The starting design was a 92-residue helical minibinder set against a CdiI immunity protein domain-containing protein from Streptosporangiaceae.

Target: MEDYQRMIIGQMVERIDLYGSGEIPLPKLVEDIRGLFEAADPRELSIRDSFEEIWAELDAESELRTEPWAPPGLADDAHLREILRRLRSWIEWYGLAPSDP

Starting binder: GILEYFERQKERFKEKFAKEAEKKAAEVEDPAVKAEILGRAEEKVEEVERAPPPESPRELKEIVIEFKKSYLRFRRRVRRLAREERRRRARQ

The binder's third helix lay along a largely acidic helical face of the target, presenting lysines and arginines alongside Ile65 and Leu72. Its first helix met the target loop around Trp69 through Tyr5, Arg8 and Gln9. All structures and binding outcomes here were computed, not measured. Each mutant was built on, and compared with, the best design so far, called the incumbent.

## Mutant 1: Lys68Glu and Leu72Lys

Lys68 formed salt bridges with target Asp59 and Glu63, while Leu72 packed against target Glu52 and Trp55. The predicted result was a major setback. No reliable bound arrangement emerged. Placing a carboxylate between two acids and a charge on a hydrophobic contact could each have contributed.

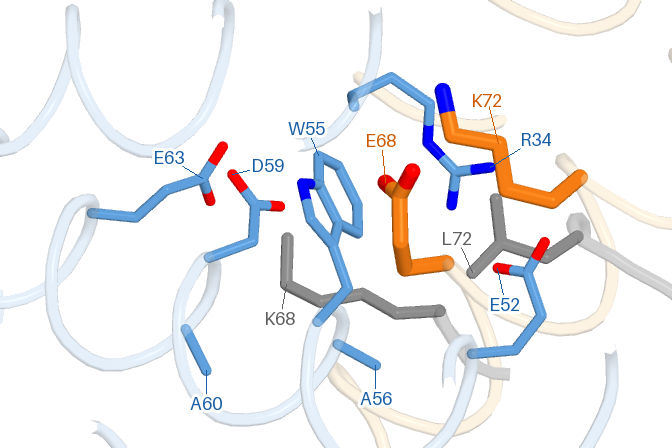
Lys68Glu and Leu72Lys near target Trp55, Asp59 and Glu63, with old side chains gray, new ones orange and target residues blue. Only one of the repeated predictions is pictured each time, with dashes for its possible hydrogen bonds; the discussion ignores those that don't recur across predictions.

## Mutant 2: Arg75Glu and Arg79Gln

Arg75 paired with target Glu38 but sat close to target Arg34; Arg79 had no lasting contact. Together, the changes boosted predicted binding, and both were carried forward. Glu75 formed a salt bridge with target Arg34, while Gln79 stayed free. Relief of the arginine-arginine repulsion was a plausible cause.

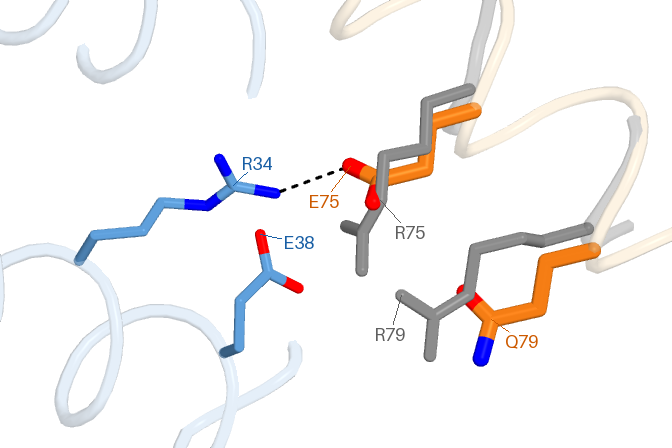
Arg75Glu and Arg79Gln with target Arg34 and Glu38.

## Mutant 3: Tyr5Ile and Ile65Tyr

Tyr5 nestled against target Leu64, Trp69, Ala70 and Pro71 and hydrogen-bonded to target Glu67. Ile65 rested on target Glu57. Computed binding was sharply down. Ile5 reached only target Trp69 and Pro71. Tyr65 gained hydrogen bonds to target Glu61 and His79, apparently too little to offset a weakened hold on the loop.

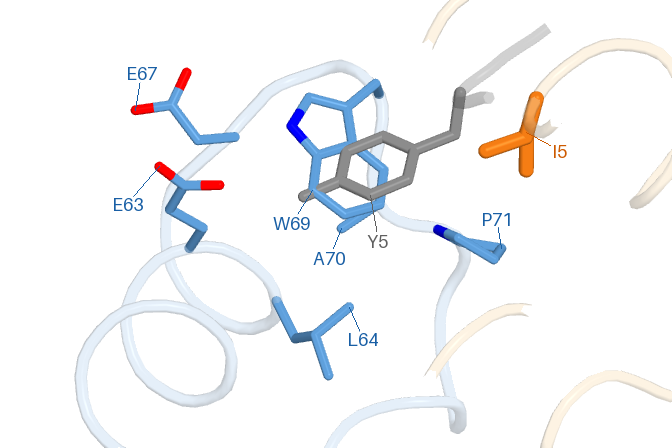
Tyr5Ile beside target Leu64, Trp69, Ala70 and Pro71.

## Mutant 4: Tyr5Trp and Lys69Asn

Tyr5 held the target loop, and Lys69 lay against target Glu53. This variant was modelled to bind less favorably than the incumbent. Trp5 kept the loop packing and hydrogen-bonded to the target's Trp69 backbone, but lost target Leu64 and Glu67. Asn69 only grazed the surface, so shortening and neutralizing that side chain may also have hurt.

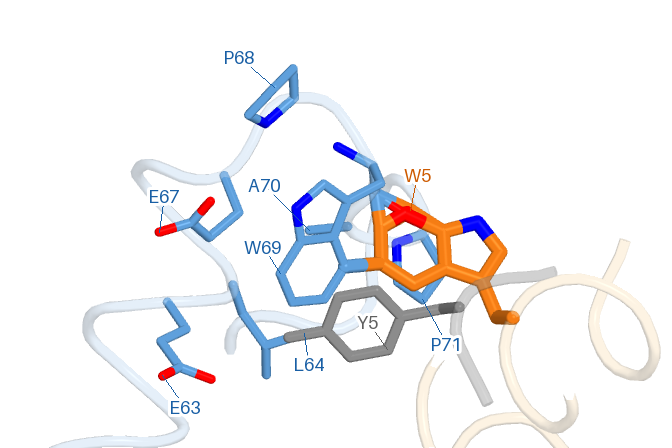
Tyr5Trp beside target Glu67, Trp69 and Pro71.

## Mutant 5: Ile65Met and Leu72Tyr

Ile65 touched target Glu57, and Leu72 covered target Glu52 and Trp55. The pair was predicted to make the binder far inferior. Met65 kept its contact, but Tyr72 left target Trp55 for Arg34 and a hydrogen bond to Glu38. That polar contact was probably a poor trade for packing on the tryptophan.

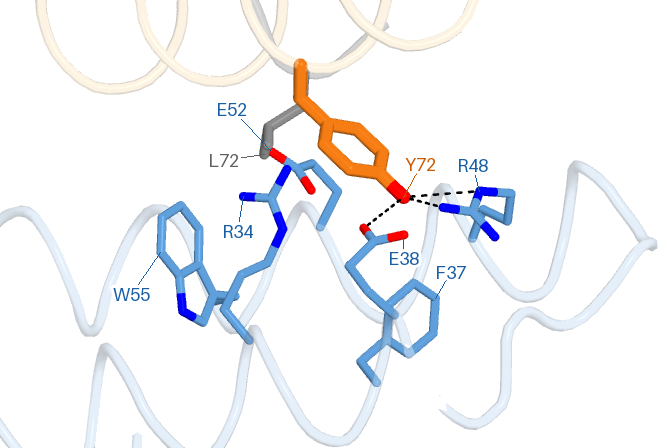
Leu72Tyr among target Arg34, Glu38, Glu52 and Trp55.

## Mutant 6: Leu60Ala and Ile65Met

Leu60 leaned on target Leu74, and Ile65 on target Glu57. The prediction was a setback. Ala60 no longer reached the target, although Met65 spread over target Ala56, Glu57 and Ala60. Lost hydrophobic contact at binder position 60, or a more flexible chain at 65, could explain it.

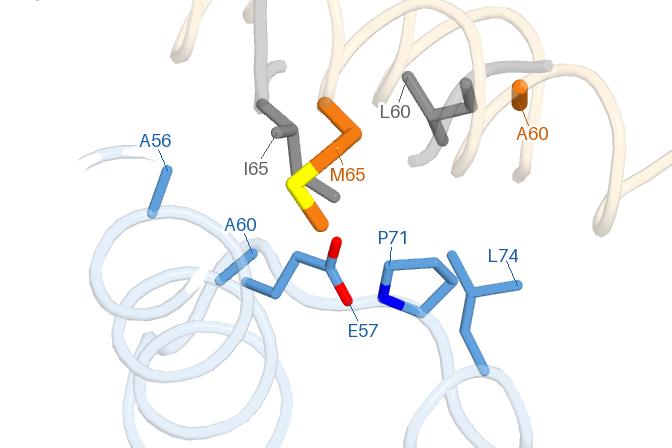
Ile65Met and Leu60Ala with target Ala56, Glu57, Ala60 and Leu74.

## Mutant 7: Gly1Thr and Arg12Tyr

Gly1 brushed target Pro71, while Arg12 bridged target Glu63 and Glu67. The changes severely impaired predicted binding. Thr1 remained peripheral and Tyr12 found no steady partner, making the loss of the arginine's charge pairing the likelier cause.

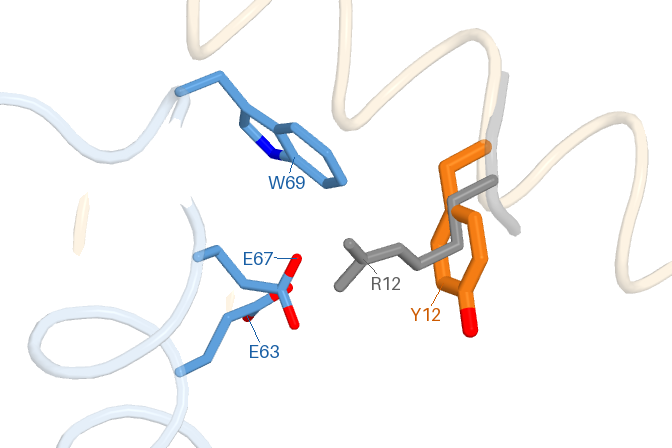
Arg12Tyr near target Glu63, Glu67 and Trp69.

## Mutant 8: Gly1Ala and Leu72Asn

Gly1 sat at the fringe by target Pro71, and Leu72 on target Glu52 and Trp55. Modelled binding was down. Ala1 added little. Asn72 hydrogen-bonded to target Glu52 but gave up Trp55, again suggesting that this spot preferred hydrophobic packing.

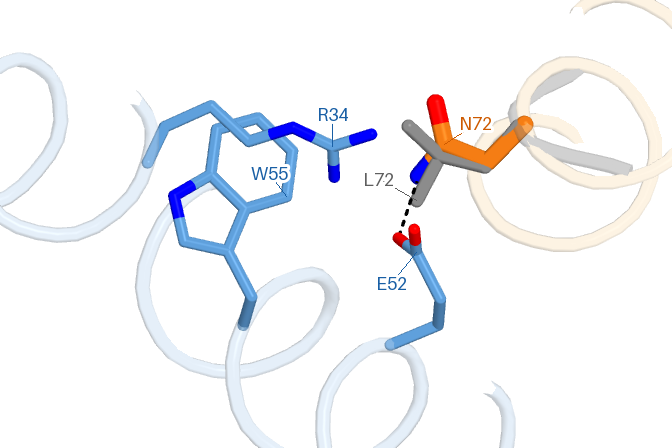
Leu72Asn beside target Glu52 and Trp55.

## Mutant 9: Leu60Phe and Arg76Met

Leu60 contacted target Leu74. Arg76 paired with target Asp49 and Glu52 and packed on target Leu45 and the like-charged Arg48. In the model, this variant bound less favorably. Phe60 shifted to target Trp69 and Pro71, and Met76 kept only packing on target Arg48. Methionine may have surrendered the salt bridges without supplying any polar contact in return.

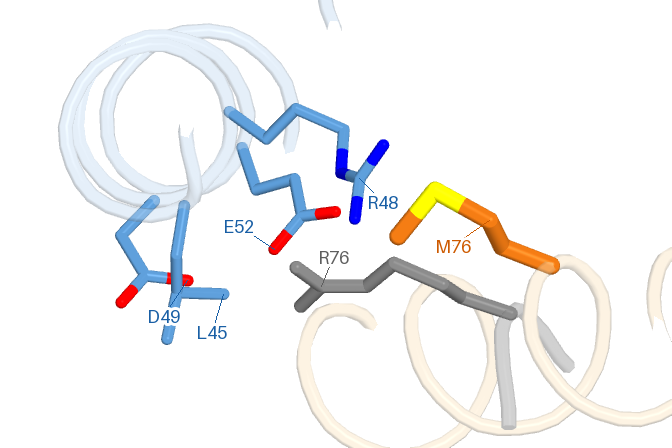
Arg76Met among target Leu45, Arg48, Asp49 and Glu52.

## Mutant 10: Val64Ile and Arg76Asn

Val64 had no steady contact, while Arg76 held its two salt bridges next to target Arg48. The pair was predicted to make the binder superior, and this mutant became the incumbent. Ile64 just brushed target Glu63. Asn76 gave up the salt bridges but hydrogen-bonded to target Arg48, plausibly turning a repulsive neighbor into a partner. Tyr5 also gained a hydrogen bond to target Glu63, so the benefit could not be pinned on one contact.

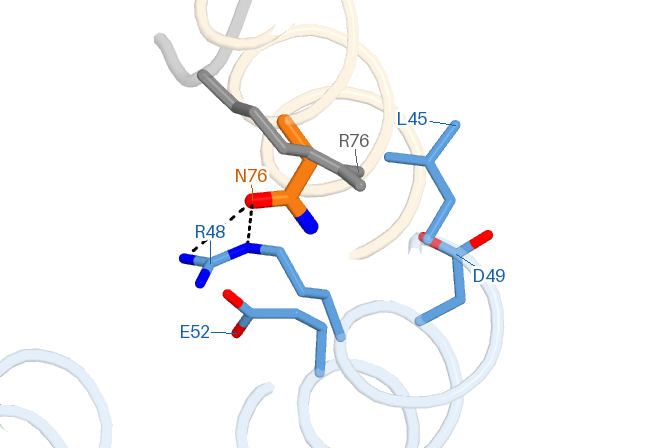
Arg76Asn among target Arg48, Asp49 and Glu52.

## Mutant 11: Glu75Leu and Arg83Lys

Glu75 paired with target Arg34. Arg83 paired with target Asp41 while lying against target Arg43. The predicted effect was neutral, and the incumbent stayed. Leu75 made no lasting contact, and Lys83 only skimmed target Asp41. Avoiding arginine at binder position 75 may therefore have mattered more than making a salt bridge.

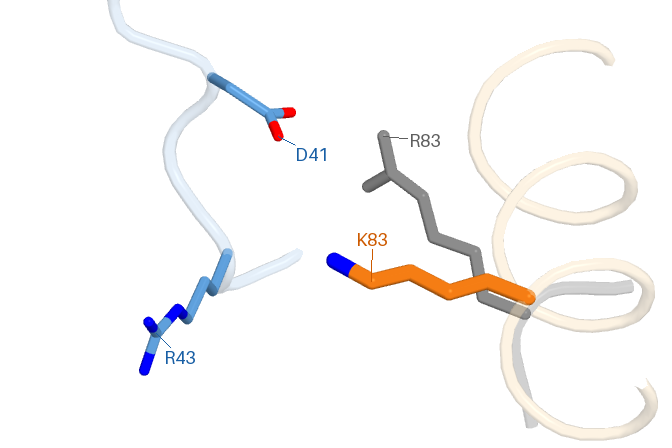
Arg83Lys near target Asp41 and Arg43.

## Mutant 12: Arg73His and Arg83Trp

Arg73 formed a salt bridge with target Glu53, and Arg83 with target Asp41. The changes left predicted binding essentially unaltered and were not kept. His73 packed on target Asp49 and Glu53, perhaps replacing what the charge had offered, while Trp83 hardly met target Arg43.

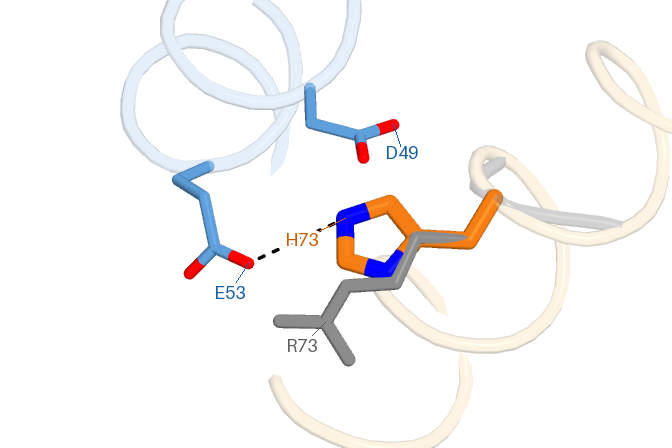
Arg73His beside target Asp49 and Glu53.

## Mutant 13: Arg8Glu and Leu60Phe

Arg8 lay on target Trp69, and Leu60 now touched both target Pro71 and Leu74. Computed binding was about flat, so neither change stayed. Glu8 made only glancing contact, while Phe60 packed on target Trp69 and Pro71. The loop seemed to accept either large hydrophobic residue at binder position 60.

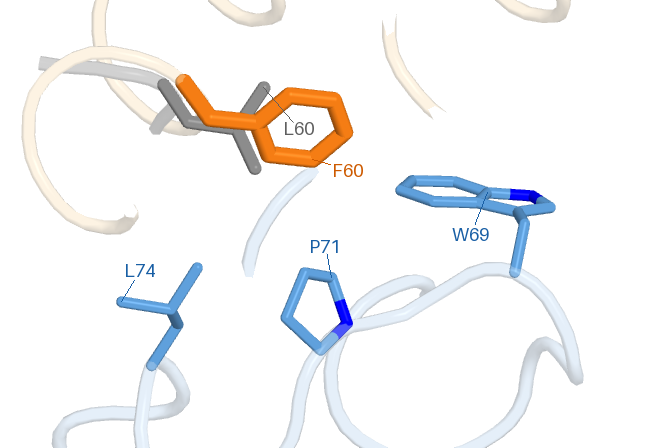
Leu60Phe against target Trp69, Pro71 and Leu74.

## Mutant 14: Tyr5Phe and Arg83Ile

Tyr5 packed on the target loop and hydrogen-bonded to target Glu63; Arg83 contacted target Asp41 and Arg43. This variant was modelled to bind less well. Phe5 retained the packing but not the hydrogen bond, and Ile83 lost contact. Since other replacements of Arg83 had been tolerated, the missing hydroxyl was the stronger suspect.

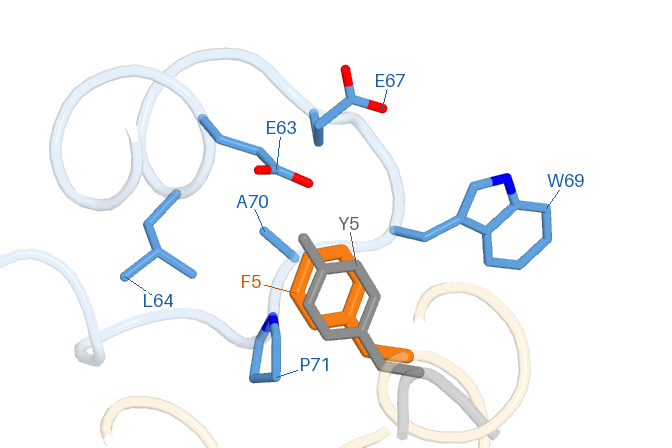
Tyr5Phe near target Glu63, Leu64, Trp69 and Pro71.

## Mutant 15: Lys68Met and Arg83Gly

Lys68 bridged target Asp59 and Glu63, and Arg83 paired with target Asp41. The binder was predicted to be inferior. Met68 moved onto target Trp55 and Ala56, leaving both acids, and Gly83 touched nothing steadily. Lost charge pairing was a likely cost, though glycine could also have loosened the helix.

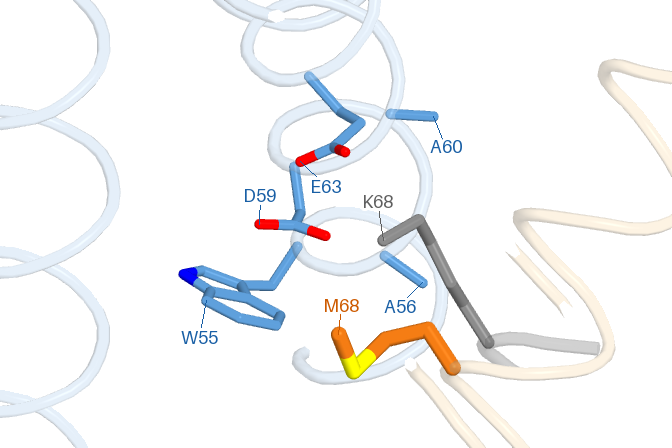
Lys68Met near target Trp55, Ala56, Asp59 and Glu63.

## Mutant 16: Lys69Arg and Asn76Arg

Lys69 by now bridged target Glu53 and Glu57, while Asn76 hydrogen-bonded to target Arg48. The prediction was a large setback. Arg69 made only faint contacts despite keeping the charge. Arg76 recovered its salt bridges to target Asp49 and Glu52, along with its proximity to Arg48. Poorer fit at 69 and renewed repulsion at 76 may both have counted.

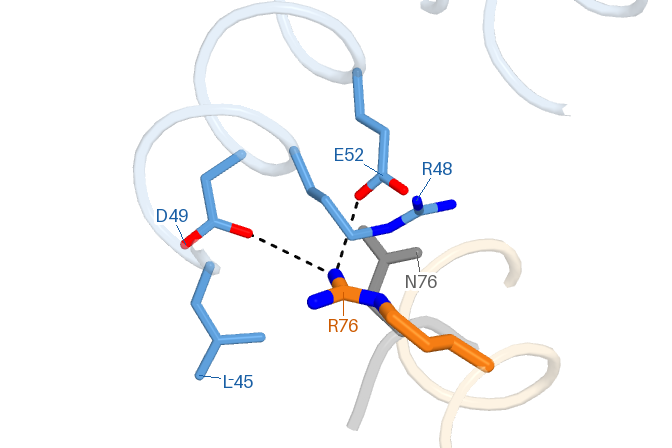
Asn76Arg among target Arg48, Asp49 and Glu52.

## Mutant 17: Ile65Met and Arg77His

Ile65 packed on target Glu57 and Ala60. Arg77 lay on target Leu45 and paired with target Asp49. The changes greatly weakened predicted binding. Met65 kept only target Glu57, and His77 lost both partners, probably lacking the reach and charge. All the Met65 mutants fared poorly, though that change was never tested alone.

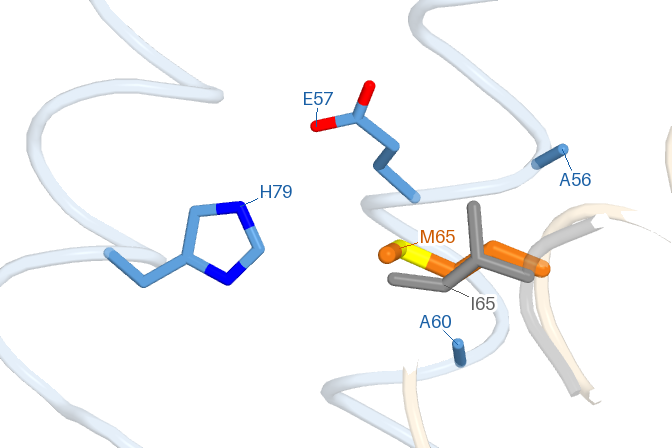
Ile65Met near target Ala56, Glu57 and Ala60.

## Mutant 18: Arg80His and Arg83Leu

Arg80 rested on target Leu45, and Arg83 on target Asp41 and Arg43. Modelled binding was roughly level, and the incumbent remained. His80 preserved the packing, while Leu83 made no steady contact. Arg83's attraction to one neighbor may have been largely cancelled by repulsion from the other.

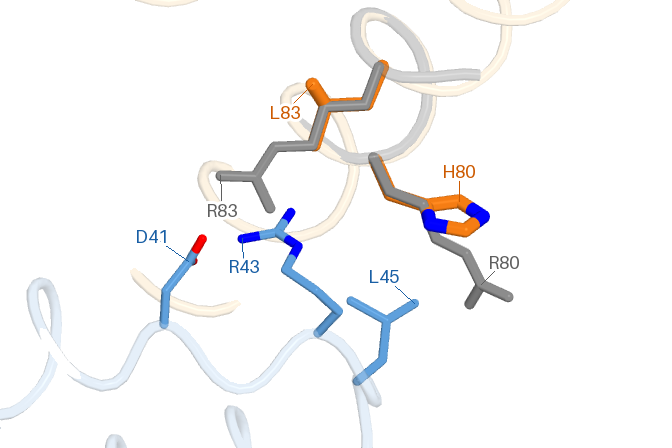
Arg83Leu and Arg80His with target Asp41, Arg43 and Leu45.

## Mutant 19: Asn76Gly and Arg80Glu

Asn76 engaged target Arg48, and Arg80 packed on target Leu45. This variant was computed to bind less favorably. Gly76 lost contact, and Glu80 only grazed target Arg43. Salt bridges from Lys69 and Arg73 also disappeared, hinting that the helix sat less securely.

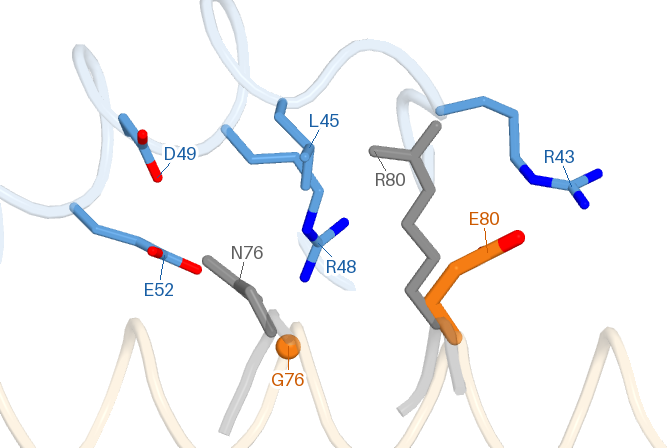
Asn76Gly and Arg80Glu with target Arg43, Leu45 and Arg48.

## What the predictions favored

The best design was mutant 10, carrying Arg75Glu, Arg79Gln, Val64Ile and Arg76Asn. It was predicted to bind far better than the start, with a confidently modelled interface.

Final binder: GILEYFERQKERFKEKFAKEAEKKAAEVEDPAVKAEILGRAEEKVEEVERAPPPESPRELKEIIIEFKKSYLRFENRVQRLAREERRRRARQ

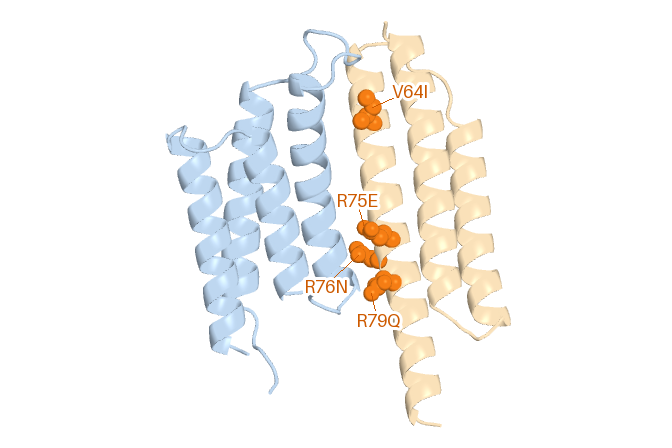
The final complex, with the target pale blue, the binder pale orange and side chains that differ from the start as orange spheres.

Because changes came in pairs, the preferences at individual positions remained inferences. The predictions favored positive side chains facing the target's acids: Arg12 at Glu63, Lys68 at Asp59 and Glu63, Lys69 at Glu53 and Glu57, and Arg77 at Asp49. They also favored tyrosine at binder position 5 for both ring and hydroxyl, a large hydrophobic residue at 60 against the target loop, isoleucine at 65, and leucine at 72 on target Trp55.

Near target Arg34 and Arg48, the preference was for glutamate or leucine at binder position 75 and a small hydrogen-bonding residue, asparagine, at 76. Binder positions 8, 73 and 83 appeared more forgiving. The things to avoid were arginines crowding the target's own arginines, loss of positive charge over the central acidic patch, and trading snug hydrophobic packing for extra hydrogen bonds.